The binder covers a mostly helical surface on a carboxymuconolactone decarboxylase family protein from Devosiaceae. A proline and an isoleucine on one helix sit beside a loop bearing a phenylalanine, with polar and charged side chains nearby. All structures and outcomes here come from computation rather than experiment.

Target sequence: MTQRMQNPAFAIANVGPALISLGQALGAARTGNIQPKLVLLTHVRTSQLNGCSYCVSFHSREARKAGETEDRLYAVAAFRHSSLFSPAEKVALELTEAVTVVGSGEMVSDALWAEAGRYFTQEELAALLLEIATTNLWNRLNAATRQQFHLKAAAAAA

The starting design is an 87-residue minibinder: MSLKLKKLLKKLGKKFVKIYKKYLKKKYGEDYDSDGEVAELEKELSKYTSLKDLAAFMLQYFVDNMSDADREVAQDFLDLVEEINKN

This is the structural model for those sequences.
Amino acid sequence: MTQRMQNPAFAIANVGPALISLGQALGAARTGNIQPKLVLLTHVRTSQLNGCSYCVSFHSREARKAGETEDRLYAVAAFRHSSLFSPAEKVALELTEAVTVVGSGEMVSDALWAEAGRYFTQEELAALLLEIATTNLWNRLNAATRQQFHLKAAAAAA
Amino acid sequence: MSLKLKKLLKKLGKKFVKIYKKYLKKKYGEDYDSDGEVAELEKELSKYTSLKDLAAFMLQYFVDNMSDADREVAQDFLDLVEEINKN
Repeated sequence: MTQRMQNPAFAIANVGPALISLGQALGAARTGNIQPKLVLLTHVRTSQLNGCSYCVSFHSREARKAGETEDRLYAVAAFRHSSLFSPAEKVALELTEAVTVVGSGEMVSDALWAEAGRYFTQEELAALLLEIATTNLWNRLNAATRQQFHLKAAAAAA
Repeated sequence: MSLKLKKLLKKLGKKFVKIYKKYLKKKYGEDYDSDGEVAELEKELSKYTSLKDLAAFMLQYFVDNMSDADREVAQDFLDLVEEINKN
């Protein structure tokens, strides 16, 4: 399947650098419970919800590099009743769904917000919501233009 | 493509290779043998005949392969893209 165009994120001068700078700032702001493994888990889930095949492949591989297991990746789309995820991870994934899938009601319910506050500080919630929102940006650009994930020569490098 | 543009593309590509080597050394250690990864990147860089396409490749390559770069490597890369955009 052929991509529709060059990635829009990189087609306009200064936009790609700005997006990369935002990602760097978010990575530098990590505190407490907002660790790489959790962030990558939310990226995978966001990517599944947006139907971005590029993003699912990319983020799943990055999660594996960060120590994520195949079993948790296989189960993340059905996290709510899985014993493989902690309560804090389940709340982060519920926030991921709430922010990504626009419904008829308020985006994040009072009940979900209160539950999130039991596991995350306000600064951690800001970081988490920004990670989810920016992943949605990348997902939607990639999915709309059919960006293709190409495996680099990982076998030769390994 | 003009000789002038060809030389500029090669110069910019070499700068990106230096940044990638720095990234690999920070990630895997100063003694890491990056020859294979570098040769693969050099092959891909040689395919581009415009500054716009080269920059887009580098941006995509950075996101795909260097997303865990530290502040120093990321800033070196952003400076390189700014240099490309000013030409």

Each design adds one mutation to the incumbent, the best design so far, and is compared with it.

## Leu59 to Thr

What happens when binder Leu59, in helix 3, becomes the smaller, polar Thr?

Result: The design underperforms in silico. Leu59 rests against the target's Phe10, Gly16 and Pro17, but the Thr version cannot be docked with confidence. Thr branches at its beta carbon, next to the backbone, which may suit this helical position poorly. Leu stays.

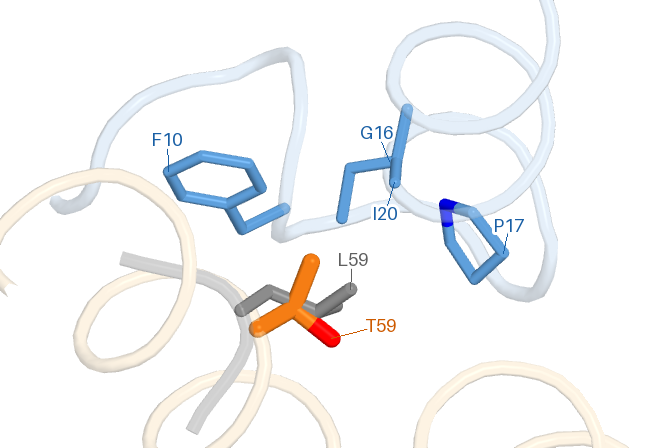
Leu59 to Thr beside target Phe10, Gly16, Pro17 and Ile20, with the old side chain gray, the new one orange and target residues blue. Each close-up shows one of several predicted models, with close polar atoms joined by dashes; the text counts only contacts that most of the models share.

## Phe77 to Thr

How does the binder respond to Phe77 to Thr, in helix 4?

Result: The predicted effect is neutral, and Phe is retained. The ring only grazes target Ile20, and Thr makes no consistent contact. Elsewhere, binder Leu59 reaches Ile20 and binder Ser67 hydrogen-bonds to target Glu62, while binder Val81 leaves target Pro17. These shifts may cancel out.

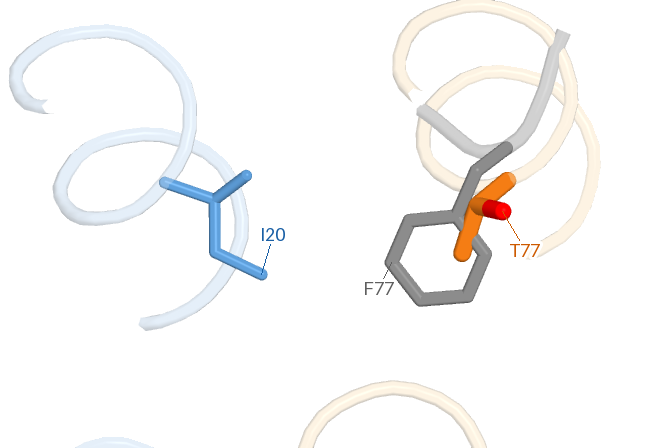
Phe77 to Thr, shown with target Ile20.

## Asp70 to Phe

What does Asp70 to Phe, an acid swapped for an aromatic ring, do in a binder loop?

Result: The design ties with the incumbent in silico and is set aside. Asp70 just brushes target Gln24, and Phe finds no stable partner, so the added hydrophobic surface apparently goes unused.

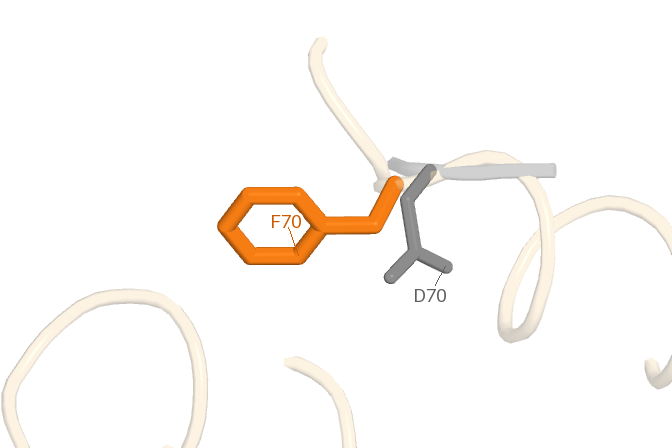
Asp70 to Phe, with no target residue near enough to draw.

## Asn85 to Tyr

What comes of Asn85 to Tyr, near the end of the binder's helix 4?

Result: The predicted effect is positive. Asn85 only skims the target's Ala13, Asn14 and Pro17, whereas Tyr packs against all three. Aromatic rings pair well with proline, and this one probably buries surface that the shorter amide leaves open. Tyr85 joins the incumbent.

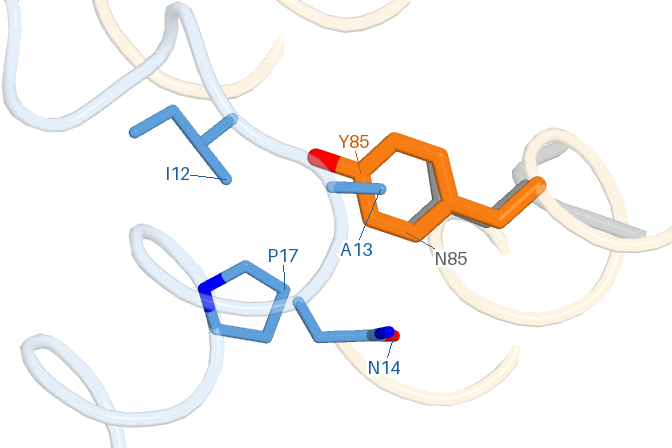
Asn85 to Tyr beside target Ile12, Ala13, Asn14 and Pro17.

## Phe62 to Met

How does Phe62 to Met, in helix 3, change things?

Result: It underperforms in silico, so Phe stays. Binder Phe62 presses against target Ile20, which Met hardly reaches. Binder Phe77 now packs against Ile20, yet a flexible chain seems a poor substitute for the broad, rigid ring.

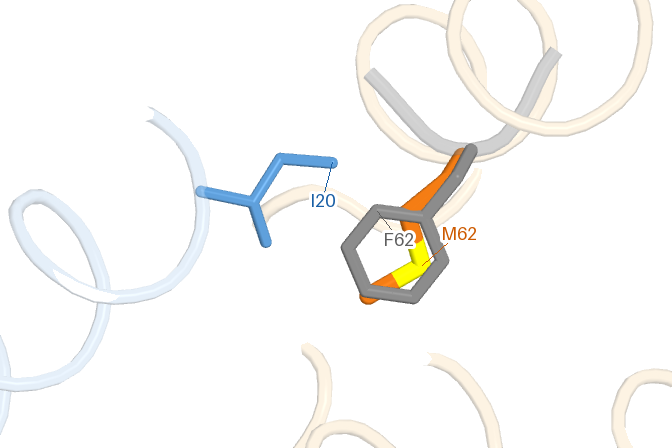
Phe62 to Met, shown with target Ile20.

## Lys27 to Glu

What follows from reversing a charge in helix 1, with Lys27 to Glu?

Result: This design outperforms the incumbent in silico and replaces it. Binder Lys27 puts a positive charge close to target Lys65, while Glu packs against that lysine and forms a salt bridge. The binder also gains a hydrogen bond from Tyr23 and a salt bridge from Asp68, both to Lys65, and its Ser67 hydrogen-bonds to target Glu62. The gain could reflect new attraction, relieved repulsion or both.

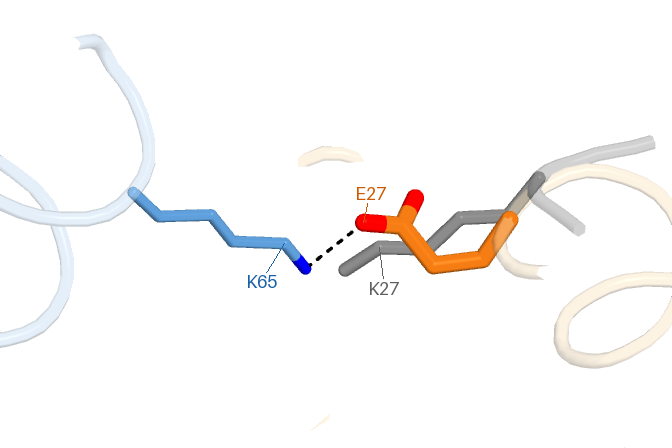
Lys27 to Glu, shown with target Lys65.

## Glu27 to Pro

What if the same position changes again, Glu27 to Pro?

Result: The predicted effect is negligible, and Glu is kept. Pro loses the packing and salt bridge with target Lys65, and binder Tyr23 loses its hydrogen bond there too. Since an uncharged residue does about as well, the earlier gain probably owes more to removing repulsion than to this salt bridge.

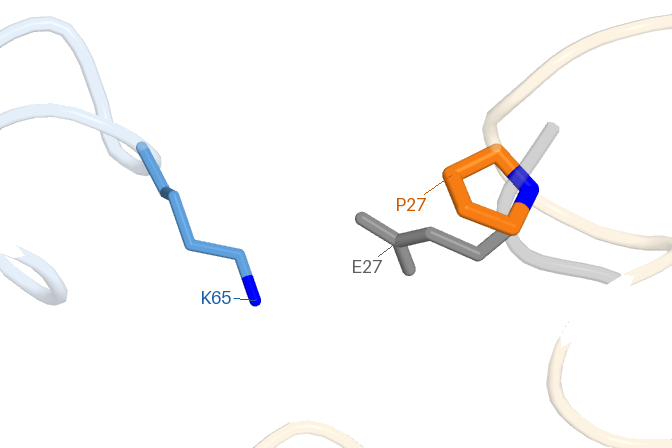
Glu27 to Pro, shown with target Lys65.

## Asp53 to Asn

Does removing a charge in helix 3, with Asp53 to Asn, matter?

Result: Performance in silico is about level, so Asp remains. Both side chains make only glancing contact with target Gln6, suggesting that charge counts for little at this edge.

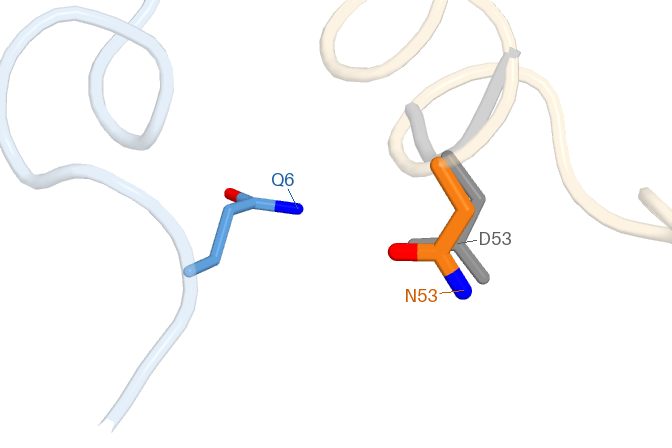
Asp53 to Asn, shown with target Gln6.

## Tyr20 to Phe

What is the effect of Tyr20 to Phe, which removes a hydroxyl from the binder's helix 1?

Result: The prediction hardly moves. Neither ring keeps a lasting contact with the target, so the hydroxyl has no evident interface role. The incumbent keeps Tyr.

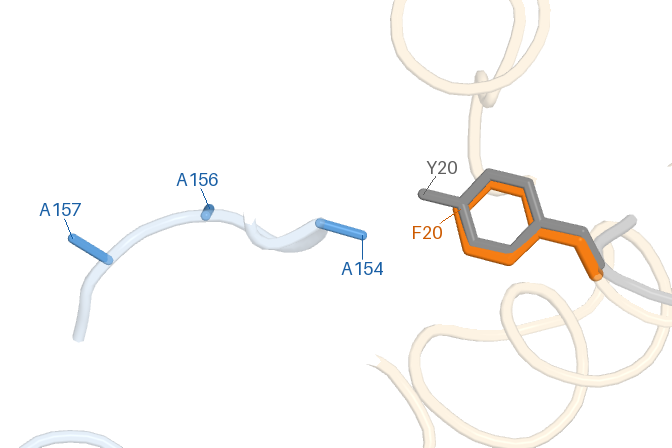
Tyr20 to Phe, shown with target Ala154, Ala156 and Ala157.

## Leu78 to Phe

How does a larger hydrophobic residue fare in helix 4, with Leu78 to Phe?

Result: The predicted effect is negative, and Leu stays. Binder Leu78 lies against target Pro17 and Ile20. Phe keeps Ile20 but trades Pro17 for Ser21, and binder Glu27 stops packing against target Lys65. The ring may fit this space less well and nudge the binder out of position.

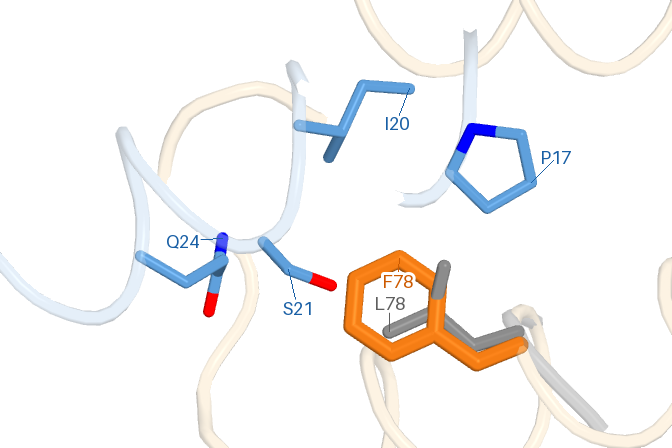
Leu78 to Phe beside target Pro17, Ile20, Ser21 and Gln24.

## Leu59 to Ile

What happens with Leu59 to Ile, an exchange of isomers in helix 3?

Result: The design underperforms by a wide margin in silico and is dropped. Of Leu's partners on the target, Ile keeps Phe10 and loses Gly16 and Pro17. Ile is about as hydrophobic as Leu but beta-branched like Thr, which points to shape as the likely problem.

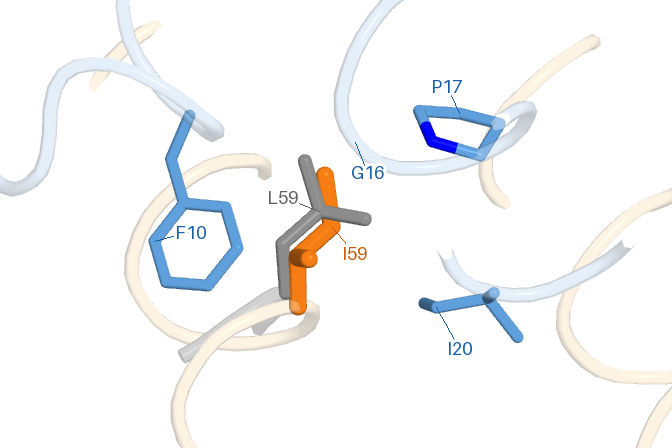
Leu59 to Ile beside target Phe10, Gly16, Pro17 and Ile20.

## Asp68 to Arg

What does a charge reversal in the binder's loop, Asp68 to Arg, bring?

Result: Its predicted effect is negative, so Asp is retained. The salt bridge to target Lys65 disappears, and Arg only grazes that residue and target Glu62. Binder Tyr23 and Glu27 also lose their contacts with Lys65. Removing the acid plausibly unsettles the whole cluster, and the positive charge may add repulsion.

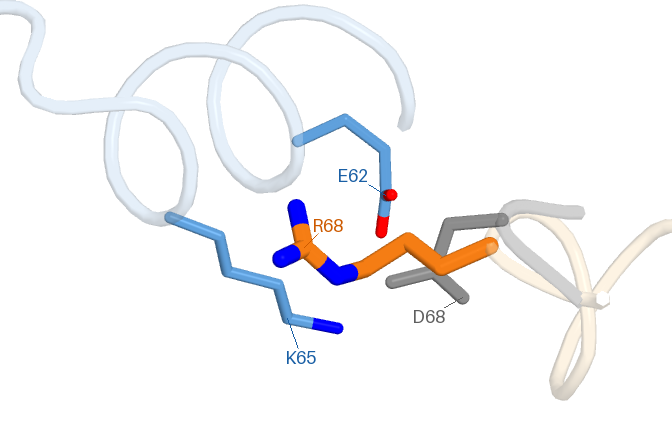
Asp68 to Arg beside target Glu62 and Lys65.

## Leu59 to Gln

How does Leu59 to Gln, placing an amide in helix 3, turn out?

Result: It outperforms in silico and becomes the incumbent. On the target, Gln keeps Phe10 and exchanges Gly16 and Pro17 for Ile20. Binder Gln60 regains a hydrogen bond to target Tyr54 seen in the starting design, while binder Glu27 gives up packing against target Lys65.

Gln and Ile both lose Gly16 and Pro17, so that loss alone cannot explain their opposite outcomes. Gln, like Leu, is unbranched at the beta carbon, and its flexible chain may bridge Phe10 and Ile20 more comfortably.

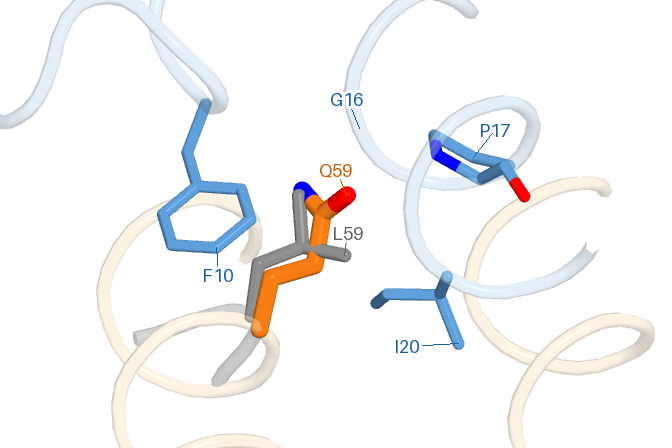
Leu59 to Gln beside target Phe10, Gly16, Pro17 and Ile20.

## Asp64 to Glu

What does lengthening an acid in helix 3, Asp64 to Glu, do?

Result: The design roughly matches the incumbent in silico, and Asp stays. Glu preserves the hydrogen bond to target Tyr54 and adds packing against that residue and target Phe149. The contacts do not explain why this brings no gain.

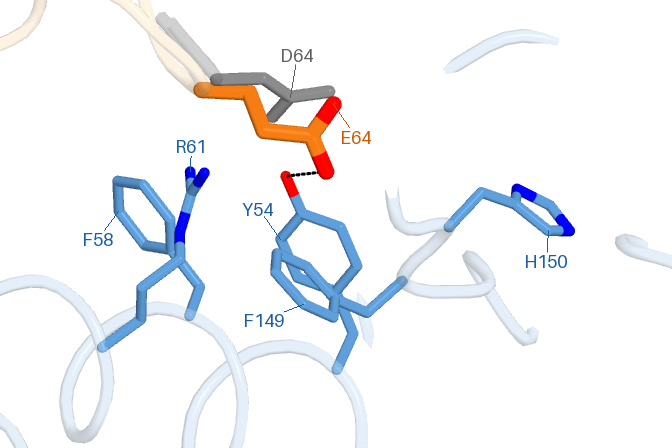
Asp64 to Glu beside target Tyr54, Phe58, Arg61, Phe149 and His150.

## Asp68 to Asn

What happens when the loop's Asp68 becomes Asn, similar in size but uncharged?

Result: The design underperforms in silico, leaving Asp in place. Asn makes no stable target contact. Target Lys65 loses both salt bridges and its hydrogen bond to binder Tyr23, and binder Gln60 loses its bond to target Tyr54. With both Asn and Arg falling short, the negative charge itself appears to matter.

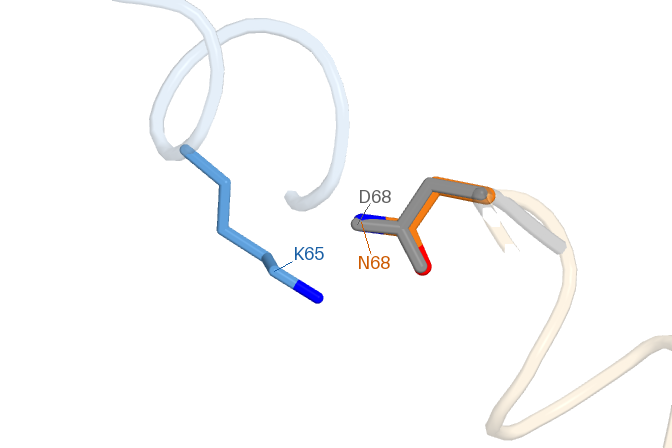
Asp68 to Asn, shown with target Lys65.

## The resulting binder

The best design carries Asn85 to Tyr, Lys27 to Glu and Leu59 to Gln. It far outperforms the starting design in silico, and its interface is predicted with confidence.

Final sequence: MSLKLKKLLKKLGKKFVKIYKKYLKKEYGEDYDSDGEVAELEKELSKYTSLKDLAAFMQQYFVDNMSDADREVAQDFLDLVEEIYKN

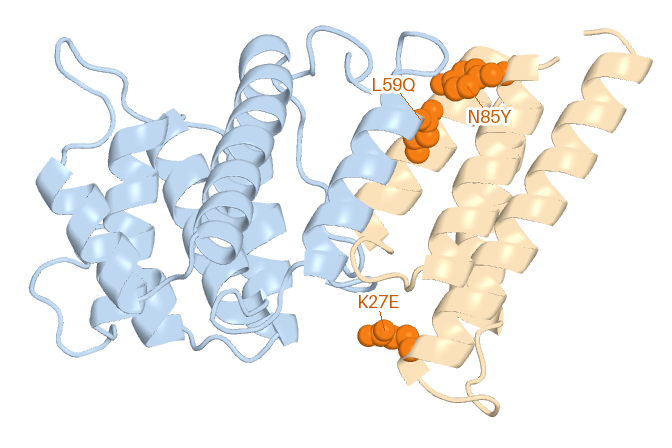
The final complex, with the target pale blue, the binder pale orange and the side chains that differ from the start as orange spheres.

## What this target wants

The predictions favor close packing over the target's Phe10, Pro17 and Ile20, supplied by binder Gln59, Gln60, Phe62, Val63, Leu78, Val81 and Tyr85. They prefer Phe to Met at 62, Leu to Phe at 78, and Tyr to Asn at 85. At 59 they favor Gln over Leu and disfavor the beta-branched Thr and Ile.

Around target Lys65, the predictions favor an acid at binder position 68 and no positive charge at 27, where Glu and Pro fare alike. Either Asp or Glu at binder position 64 can hydrogen-bond to target Tyr54. The mutations tried at binder positions 20, 53, 70 and 77, which have little or no target contact, make little predicted difference.